Q: What surface does this antibody Fv cover on its target, an Acinetobacter restriction endonuclease or one domain of it?
Target: MNTSLIEVKDQFEVKYAVIGTFNTSQHASNLSQINIKFITVDNENIRPSFDLNFHSLNTGKIYQLI
Starting design: VH: QVHLVQSGSELKKPGASVKVSCKASGYTFTSFTVKWVRQAPGQGLEWMGWIRRDTGKPAYAQGFTGRFVFSLDTSVDTAFLEISSLKTEDTGIYYCATYLVTPSEDDDNRFKYRAVWGRGTLVTVSS VL: QSVLTQPPSASGTPGQSVNISCSGSSSLIGDNDVYWYQQLPGTAPKLLIYRDDERASGVPDRFSGSKSDTSASLAISGLRSEDEADYYCATPDVSKQLGLFGGGTKLTVL

Modelled complex:
Amino acid sequence: MNTSLIEVKDQFEVKYAVIGTFNTSQHASNLSQINIKFITVDNENIRPSFDLNFHSLNTGKIYQLI
Amino acid sequence: QVHLVQSGSELKKPGASVKVSCKASGYTFTSFTVKWVRQAPGQGLEWMGWIRRDTGKPAYAQGFTGRFVFSLDTSVDTAFLEISSLKTEDTGIYYCATYLVTPSEDDDNRFKYRAVWGRGTLVTVSS
Amino acid sequence: QSVLTQPPSASGTPGQSVNISCSGSSSLIGDNDVYWYQQLPGTAPKLLIYRDDERASGVPDRFSGSKSDTSASLAISGLRSEDEADYYCATPDVSKQLGLFGGGTKLTVL
Repeated sequence: MNTSLIEVKDQFEVKYAVIGTFNTSQHASNLSQINIKFITVDNENIRPSFDLNFHSLNTGKIYQLI
Repeated sequence: QVHLVQSGSELKKPGASVKVSCKASGYTFTSFTVKWVRQAPGQGLEWMGWIRRDTGKPAYAQGFTGRFVFSLDTSVDTAFLEISSLKTEDTGIYYCATYLVTPSEDDDNRFKYRAVWGRGTLVTVSS
Repeated sequence: QSVLTQPPSASGTPGQSVNISCSGSSSLIGDNDVYWYQQLPGTAPKLLIYRDDERASGVPDRFSGSKSDTSASLAISGLRSEDEADYYCATPDVSKQLGLFGGGTKLTVL
């Protein structure tokens, strides 16, 4: 697996830098949606839903890629 | 409470166009997306794609990248699916849907998914 | 080619349990969350299970989900006539920005 810092925002428009984990080792400077397996926020690994949203079950925040 | 209200049934001839609406109420956040799903008569569900409310940018599944257009009018919180050059194979029920998280009934410190679906719009394409 | 395979039908009697299977590659089922939907005749689908084994809000605990690397299962205990419906498994395929549904299983309660 390959990891990288990526930028997301929650439903309140607050931005975060979070760790993204990817299914492939390929990284481009533009990582907007390709092959992301999950994001990690405060030790919660969150897999994407069908629409690339990341729903935290611990906090109720909904993260979207920027 | 989030509700999705879809426009009524459509009867069209091949070659025409149709625009299905999906009006949302109860949205309090810009992060919601609207998903579109097709179901042909007597068939299973097909995922068509989605549109982000905040950017208006759509994403289309394979097979839906041509004649199918998702759009939004954020002034009235309404998503649209437009199908051009209708074919008889386009006959089916078209659903819009979104997902929410709500507090867990079982654990006050956790959240659960809740899905909200429109009732569906029947589009019939017949000569 | 990405595919989720379900048996076309299943049956059981009231009070019994039934399992509905969903098979696919490890890159689909192993690597992604599995969702289960119920569709009663003439109605929109209803989400039952997400994240492989979590019940959606308002779903009774007689519905449960499980998975392995290449297979997922929806278990329904204490079958009732109202459980007669079509059941679909689904996964995201994030690399293609697709949702994938299984072909569906028609459950008959005899």

A: It covers strands and loops spanning K9 to E13 and R47 to L65. Binder residues carry H: or L: for heavy or light chain, numbered sequentially along each; target residues have no prefix. All structures and outcomes here are computed predictions, not measurements.

Q: H:W50 rests against D51, and L:Y35 against F50. Is H:W50M/L:Y35K a stronger binder, a weaker one, or no different?

A: Much weaker, by prediction, with no reliable placement on the target. Replacing broad rings with flexible chains, one charged, probably removes support around F50 and D51.

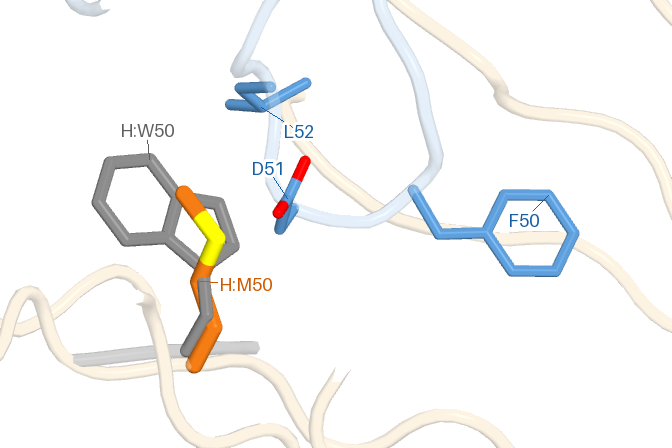
H:W50M near F50, D51 and L52, with the old side chain gray, the new one orange and target residues blue. These views use one predicted model apiece and draw its polar contacts as dashes; only those that persist from model to model count as bonds in the text.

Q: H:F29 lies against Q11 and F12; H:D54 forms a salt bridge with K9. Does H:F29H/H:D54S retain, exceed or fall short of the parent sequence's binding?

A: It is predicted to retain it. The histidine grazes Q11 and I62, and the serine Q64, so the original contacts seem dispensable. The parent sequence stays.

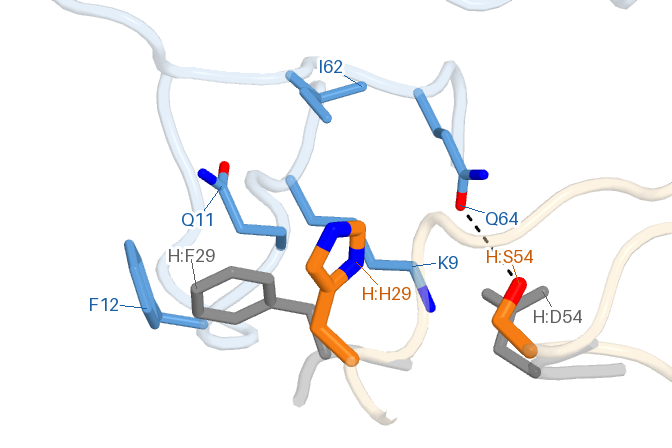
H:F29H/H:D54S with K9, Q11 and F12.

Q: H:F111 covers L57 through G60, with a backbone hydrogen bond to L57; L:D33 pairs with R47. Is H:F111Y/L:D33Y likely to reinforce the interaction?

A: No, it likely undermines it. H:Y111 keeps only G60, and L:Y33 meets R47 without an opposite charge. Either loss could be responsible.

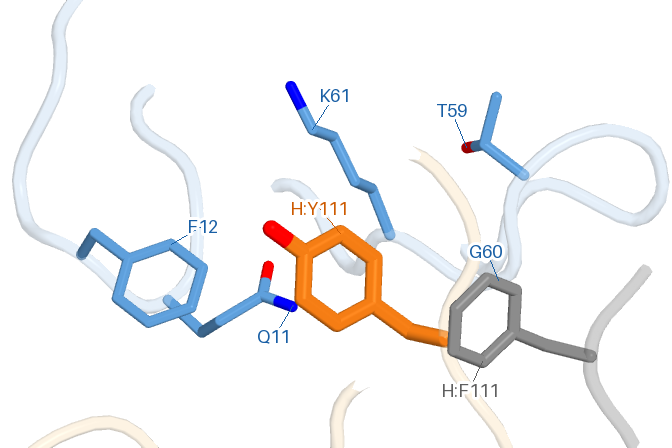
H:F111Y near T59, G60 and K61, with the old binder overlaid on the new pose.

Q: H:R52 lies along Q64 and hydrogen-bonds to the L65 backbone, close to the like-charged K9. H:F29 meets Q11 and F12. Does H:F29L/H:R52L weaken binding?

A: Yes, predicted binding is weaker. H:L29 makes no lasting contact, and H:L52 only brushes D51 and Q64. Arginine's reach and hydrogen bonding may outweigh its repulsion from K9.

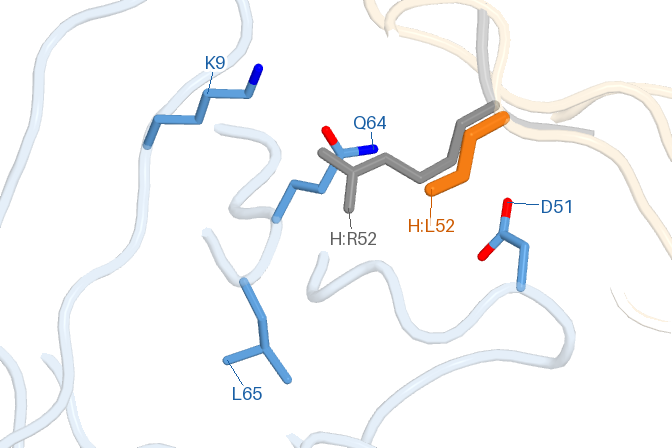
H:R52L with K9, D51, Q64 and L65.

Q: H:Y99 skims F50 and H55, and L:G99 skims F50. Would H:Y99Q/L:G99F be an upgrade?

A: No, a large predicted downgrade, leaving the binding position uncertain. Phenylalanine may not fit where glycine sat, and glutamine gives up a ring beside F50.

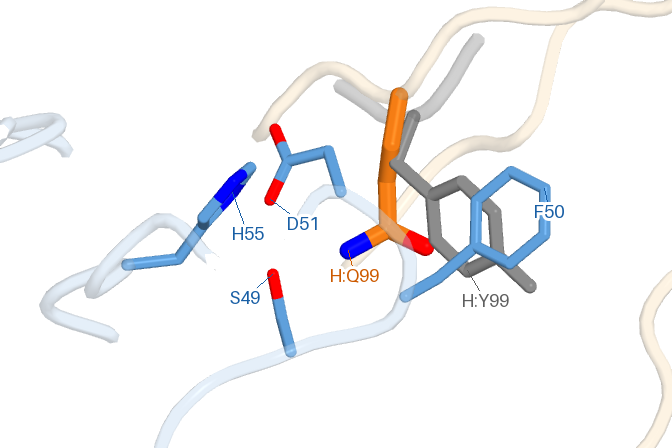
H:Y99Q with F50, D51 and H55.

Q: L:Y50 and L:R51 both touch L57, and the arginine hydrogen-bonds to the H55 backbone. Does L:Y50V/L:R51E strengthen or weaken the complex?

A: It weakens the modelled complex. Neither replacement holds a contact. Both probably fall short of L57, and glutamate cannot donate that hydrogen bond.

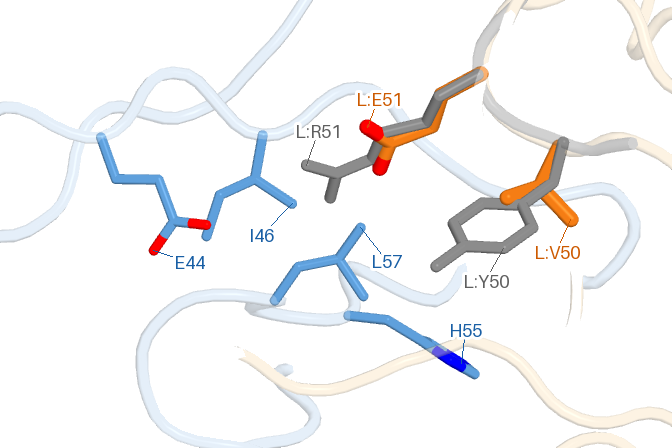
L:Y50V/L:R51E with H55 and L57.

Q: H:S31 hydrogen-bonds to D10 and Q64, H:F29 meets Q11 and F12, and L:D33 pairs with R47. Stronger, weaker or unchanged with H:F29D/H:S31H/L:D33Q?

A: Far weaker in the prediction, with no dependable pose. Crowding at the serine's site or loss of the R47 charge pair could contribute, but the mutations cannot be separated.

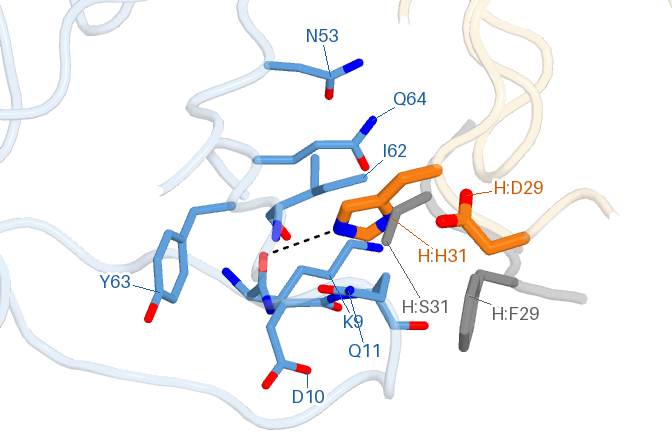
H:F29D/H:S31H with D10, Q11 and Q64.

Q: L:N32 grazes R47, and L:Y35 sits against F50. Does L:N32R/L:Y35F match, exceed or fall short of the parent sequence?

A: Predicted binding roughly matches, so neither mutation is kept. L:R32 hydrogen-bonds to the I36 backbone, and L:F35 still meets F50, suggesting that the ring matters more than the hydroxyl.

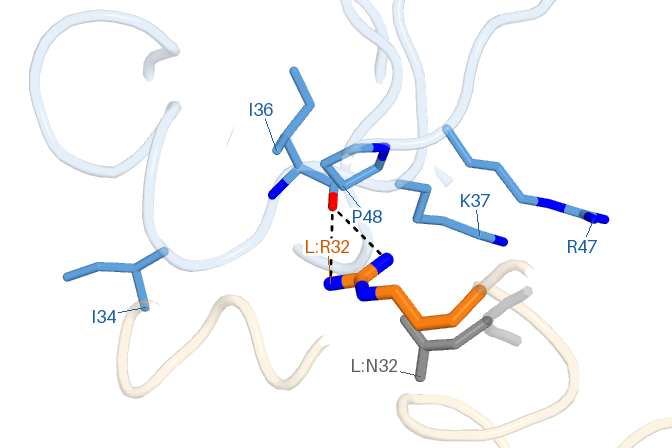
L:N32R with I36, K37 and R47.

Q: H:Y99 lightly touches F50 and H55, while H:V101 lies against H55 and G60. Is H:Y99F/H:V101D likely to reinforce the interaction?

A: Yes, it likely does, and this mutant becomes the parent sequence. H:F99 settles against H55, H:D101 makes a backbone hydrogen bond with Q11, and H:Y113 gains one to the S56 backbone. CDR-H3 may simply sit better as a whole.

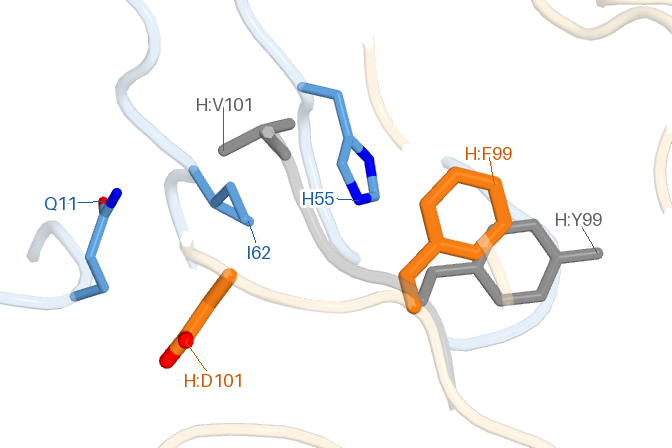
H:Y99F/H:V101D with Q11, H55 and I62, the old binder overlaid on the new pose.

Q: H:F111 spans L57 through G60, and L:Y50 also touches L57. Does H:F111D/L:Y50V make a weaker binder?

A: Yes, a much weaker one by prediction. H:D111 loses steady contact, and L:V50 scarcely reaches L57. That leucine probably favors large, nonpolar neighbors.

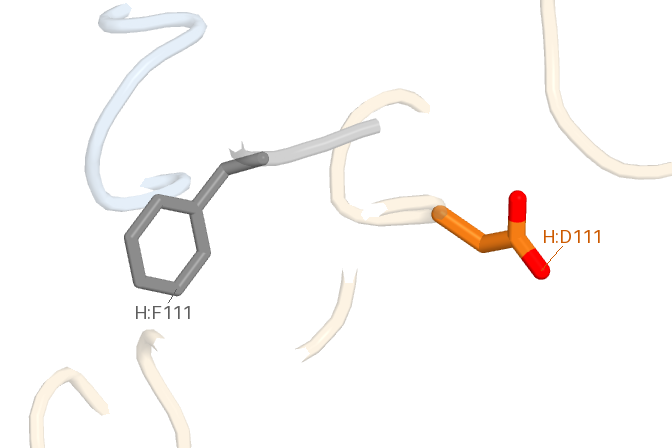
H:F111D, with the old binder overlaid on the new pose and no target residue near enough to draw.

Q: H:S31 has a backbone hydrogen bond with Q64; H:R52 engages Q64 and L65. Would H:S31R/H:R52V be an upgrade?

A: No, a steep predicted downgrade. H:R31 gains a salt bridge with E13 and a hydrogen bond to the Q11 backbone, but H:V52 hardly meets Q64. As with leucine there, losing arginine's polar reach may be costly.

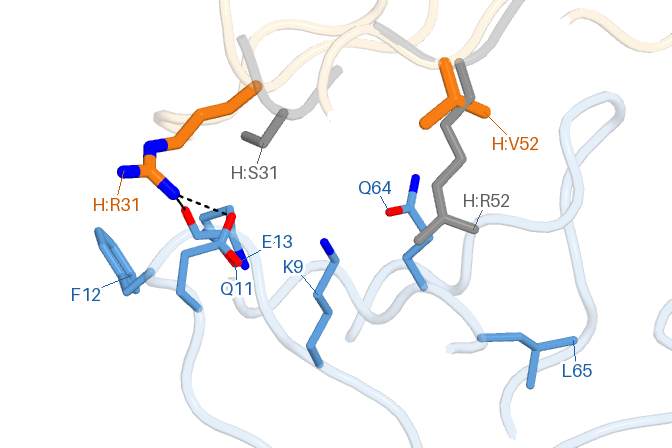
H:S31R/H:R52V with Q11, E13, Q64 and L65.

Q: H:Y113 covers H55, S56, G60 and I62, hydrogen-bonding to the S56 and K61 backbones. H:L100 grazes I62, and L:P92 meets S49 and F50. Does H:L100K/H:Y113R/L:P92G strengthen or weaken the complex?

A: It greatly weakens the predicted complex. H:R113 holds only H55, H:K100 has no steady partner, and L:G92 just brushes F50. Losing the tyrosine and proline rings plausibly loosens both patches.

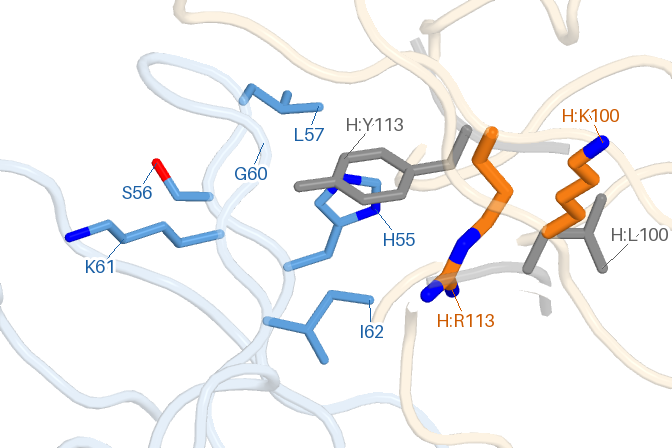
H:L100K/H:Y113R with H55, S56 and I62.

Q: With H:Y113 on that same patch and L:D33 paired with R47, is H:Y113I/L:D33N stronger, weaker or unchanged?

A: Much weaker, as modelled, and no convincing pose emerges. Isoleucine lacks tyrosine's flat face and hydroxyl, and asparagine lacks the charge; either could matter.

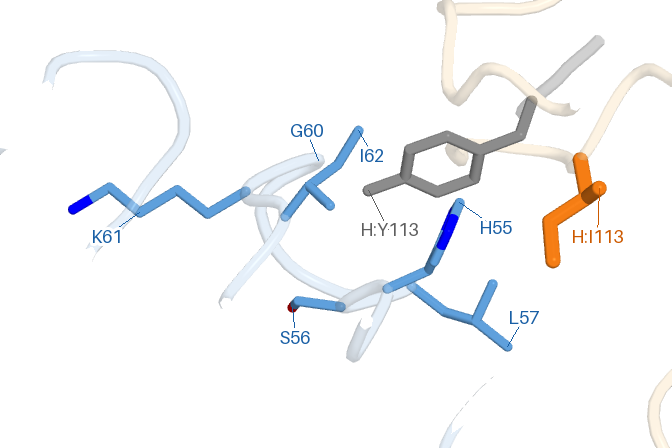
H:Y113I with H55, S56 and K61.

Q: Neither H:K112 nor L:L98 has a steady target contact. Does H:K112E/L:L98R retain, exceed or fall short of current binding?

A: It is predicted to exceed it and becomes the parent sequence. H:E112 only grazes L57, and L:R98 only L52, which hardly explains the gain. Elsewhere, H:F99 shifts from H55 to F50 and H:K35 hydrogen-bonds to the D51 backbone, so the effect may be indirect.

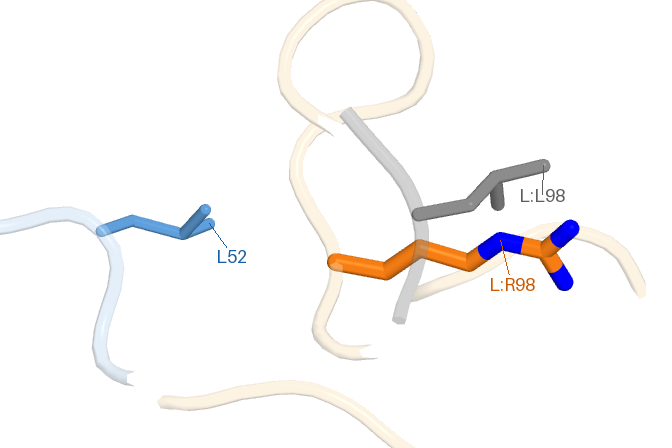
L:L98R near L52, with the old binder overlaid on the new pose.

Q: H:Y113 now meets S49 and H55 and hydrogen-bonds to the D51 backbone; L:D33 skims R47 and P48. Is H:Y113S/L:D33W likely to reinforce the interaction?

A: No, it likely undermines it severely. L:W33 leans on R47, but H:S113 loses steady contact. Again, removing the tyrosine may leave a gap beside H55.

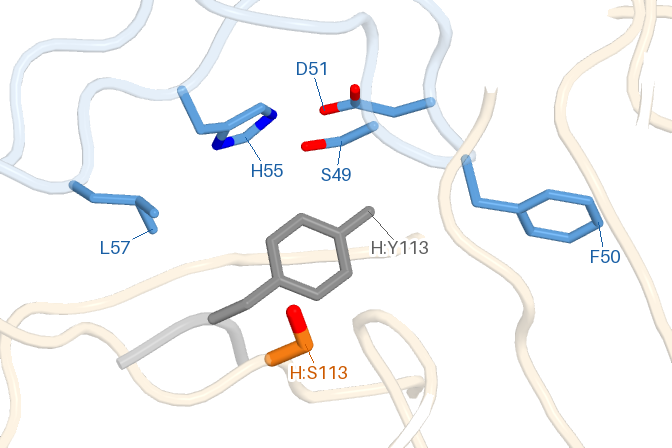
H:Y113S with S49, D51 and H55.

Q: H:F32 has no lasting contact, H:T33 hydrogen-bonds to Q64, and H:R110 to N58. Does H:F32L/H:T33D/H:R110K weaken binding?

A: No, predicted binding is stronger, and the mutations are kept. H:L32 nestles against Q11, I62 and Q64, H:D33 hydrogen-bonds to N53 as well as Q64, and H:K110 only brushes L57 and N58. A closer CDR-H1 fit may explain it, though no mutation is tested alone.

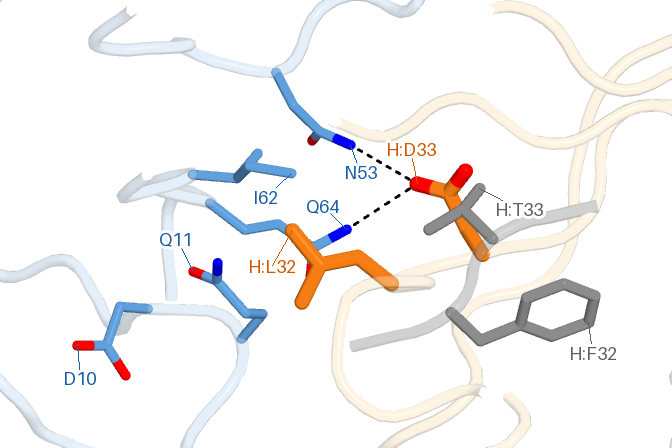
H:F32L/H:T33D with Q11, N53, I62 and Q64.

Q: Which design comes out best?

A: That last mutant, carrying H:F32L/H:T33D/H:Y99F/H:V101D/H:R110K/H:K112E/L:L98R. It has a confidently modelled interface and far better predicted binding than the start.
Final design: VH: QVHLVQSGSELKKPGASVKVSCKASGYTFTSLDVKWVRQAPGQGLEWMGWIRRDTGKPAYAQGFTGRFVFSLDTSVDTAFLEISSLKTEDTGIYYCATFLDTPSEDDDNKFEYRAVWGRGTLVTVSS VL: QSVLTQPPSASGTPGQSVNISCSGSSSLIGDNDVYWYQQLPGTAPKLLIYRDDERASGVPDRFSGSKSDTSASLAISGLRSEDEADYYCATPDVSKQRGLFGGGTKLTVL

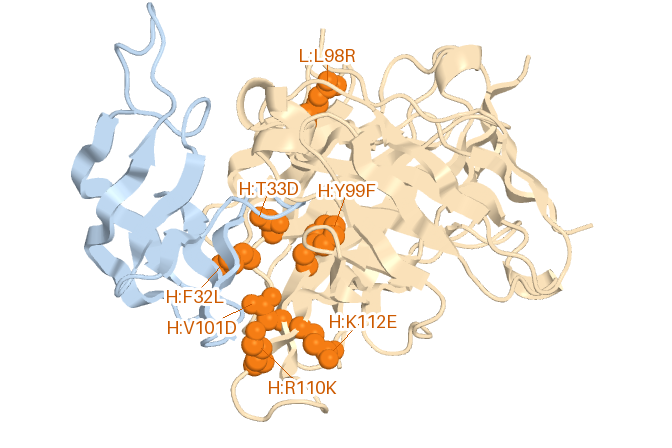
The final complex, with the target pale blue, the binder pale orange and side chains that differ from the start as orange spheres.

Q: What does this target want from a binder?

A: The predictions favor rings around F50, from H:W47, H:F99, L:Y35 and L:P92, and large side chains around L57, from H:F111, L:Y50 and L:R51. Near H55 they favor H:Y113 and H:D101, which ends up hydrogen-bonded to it. Around Q64 they favor leucine at H:32 for packing, with aspartate at H:33 and arginine at H:52 for hydrogen bonds. An acid at L:33 appears to suit R47.

H:F29 and H:D54 seem more forgiving. Since mutations always come in groups, single-position blame is uncertain, but the predictions argue against replacing the aromatics at H:111, H:113 and L:50, putting short nonpolar residues at H:52, or adding charge at L:35 or bulk at L:99 beside F50.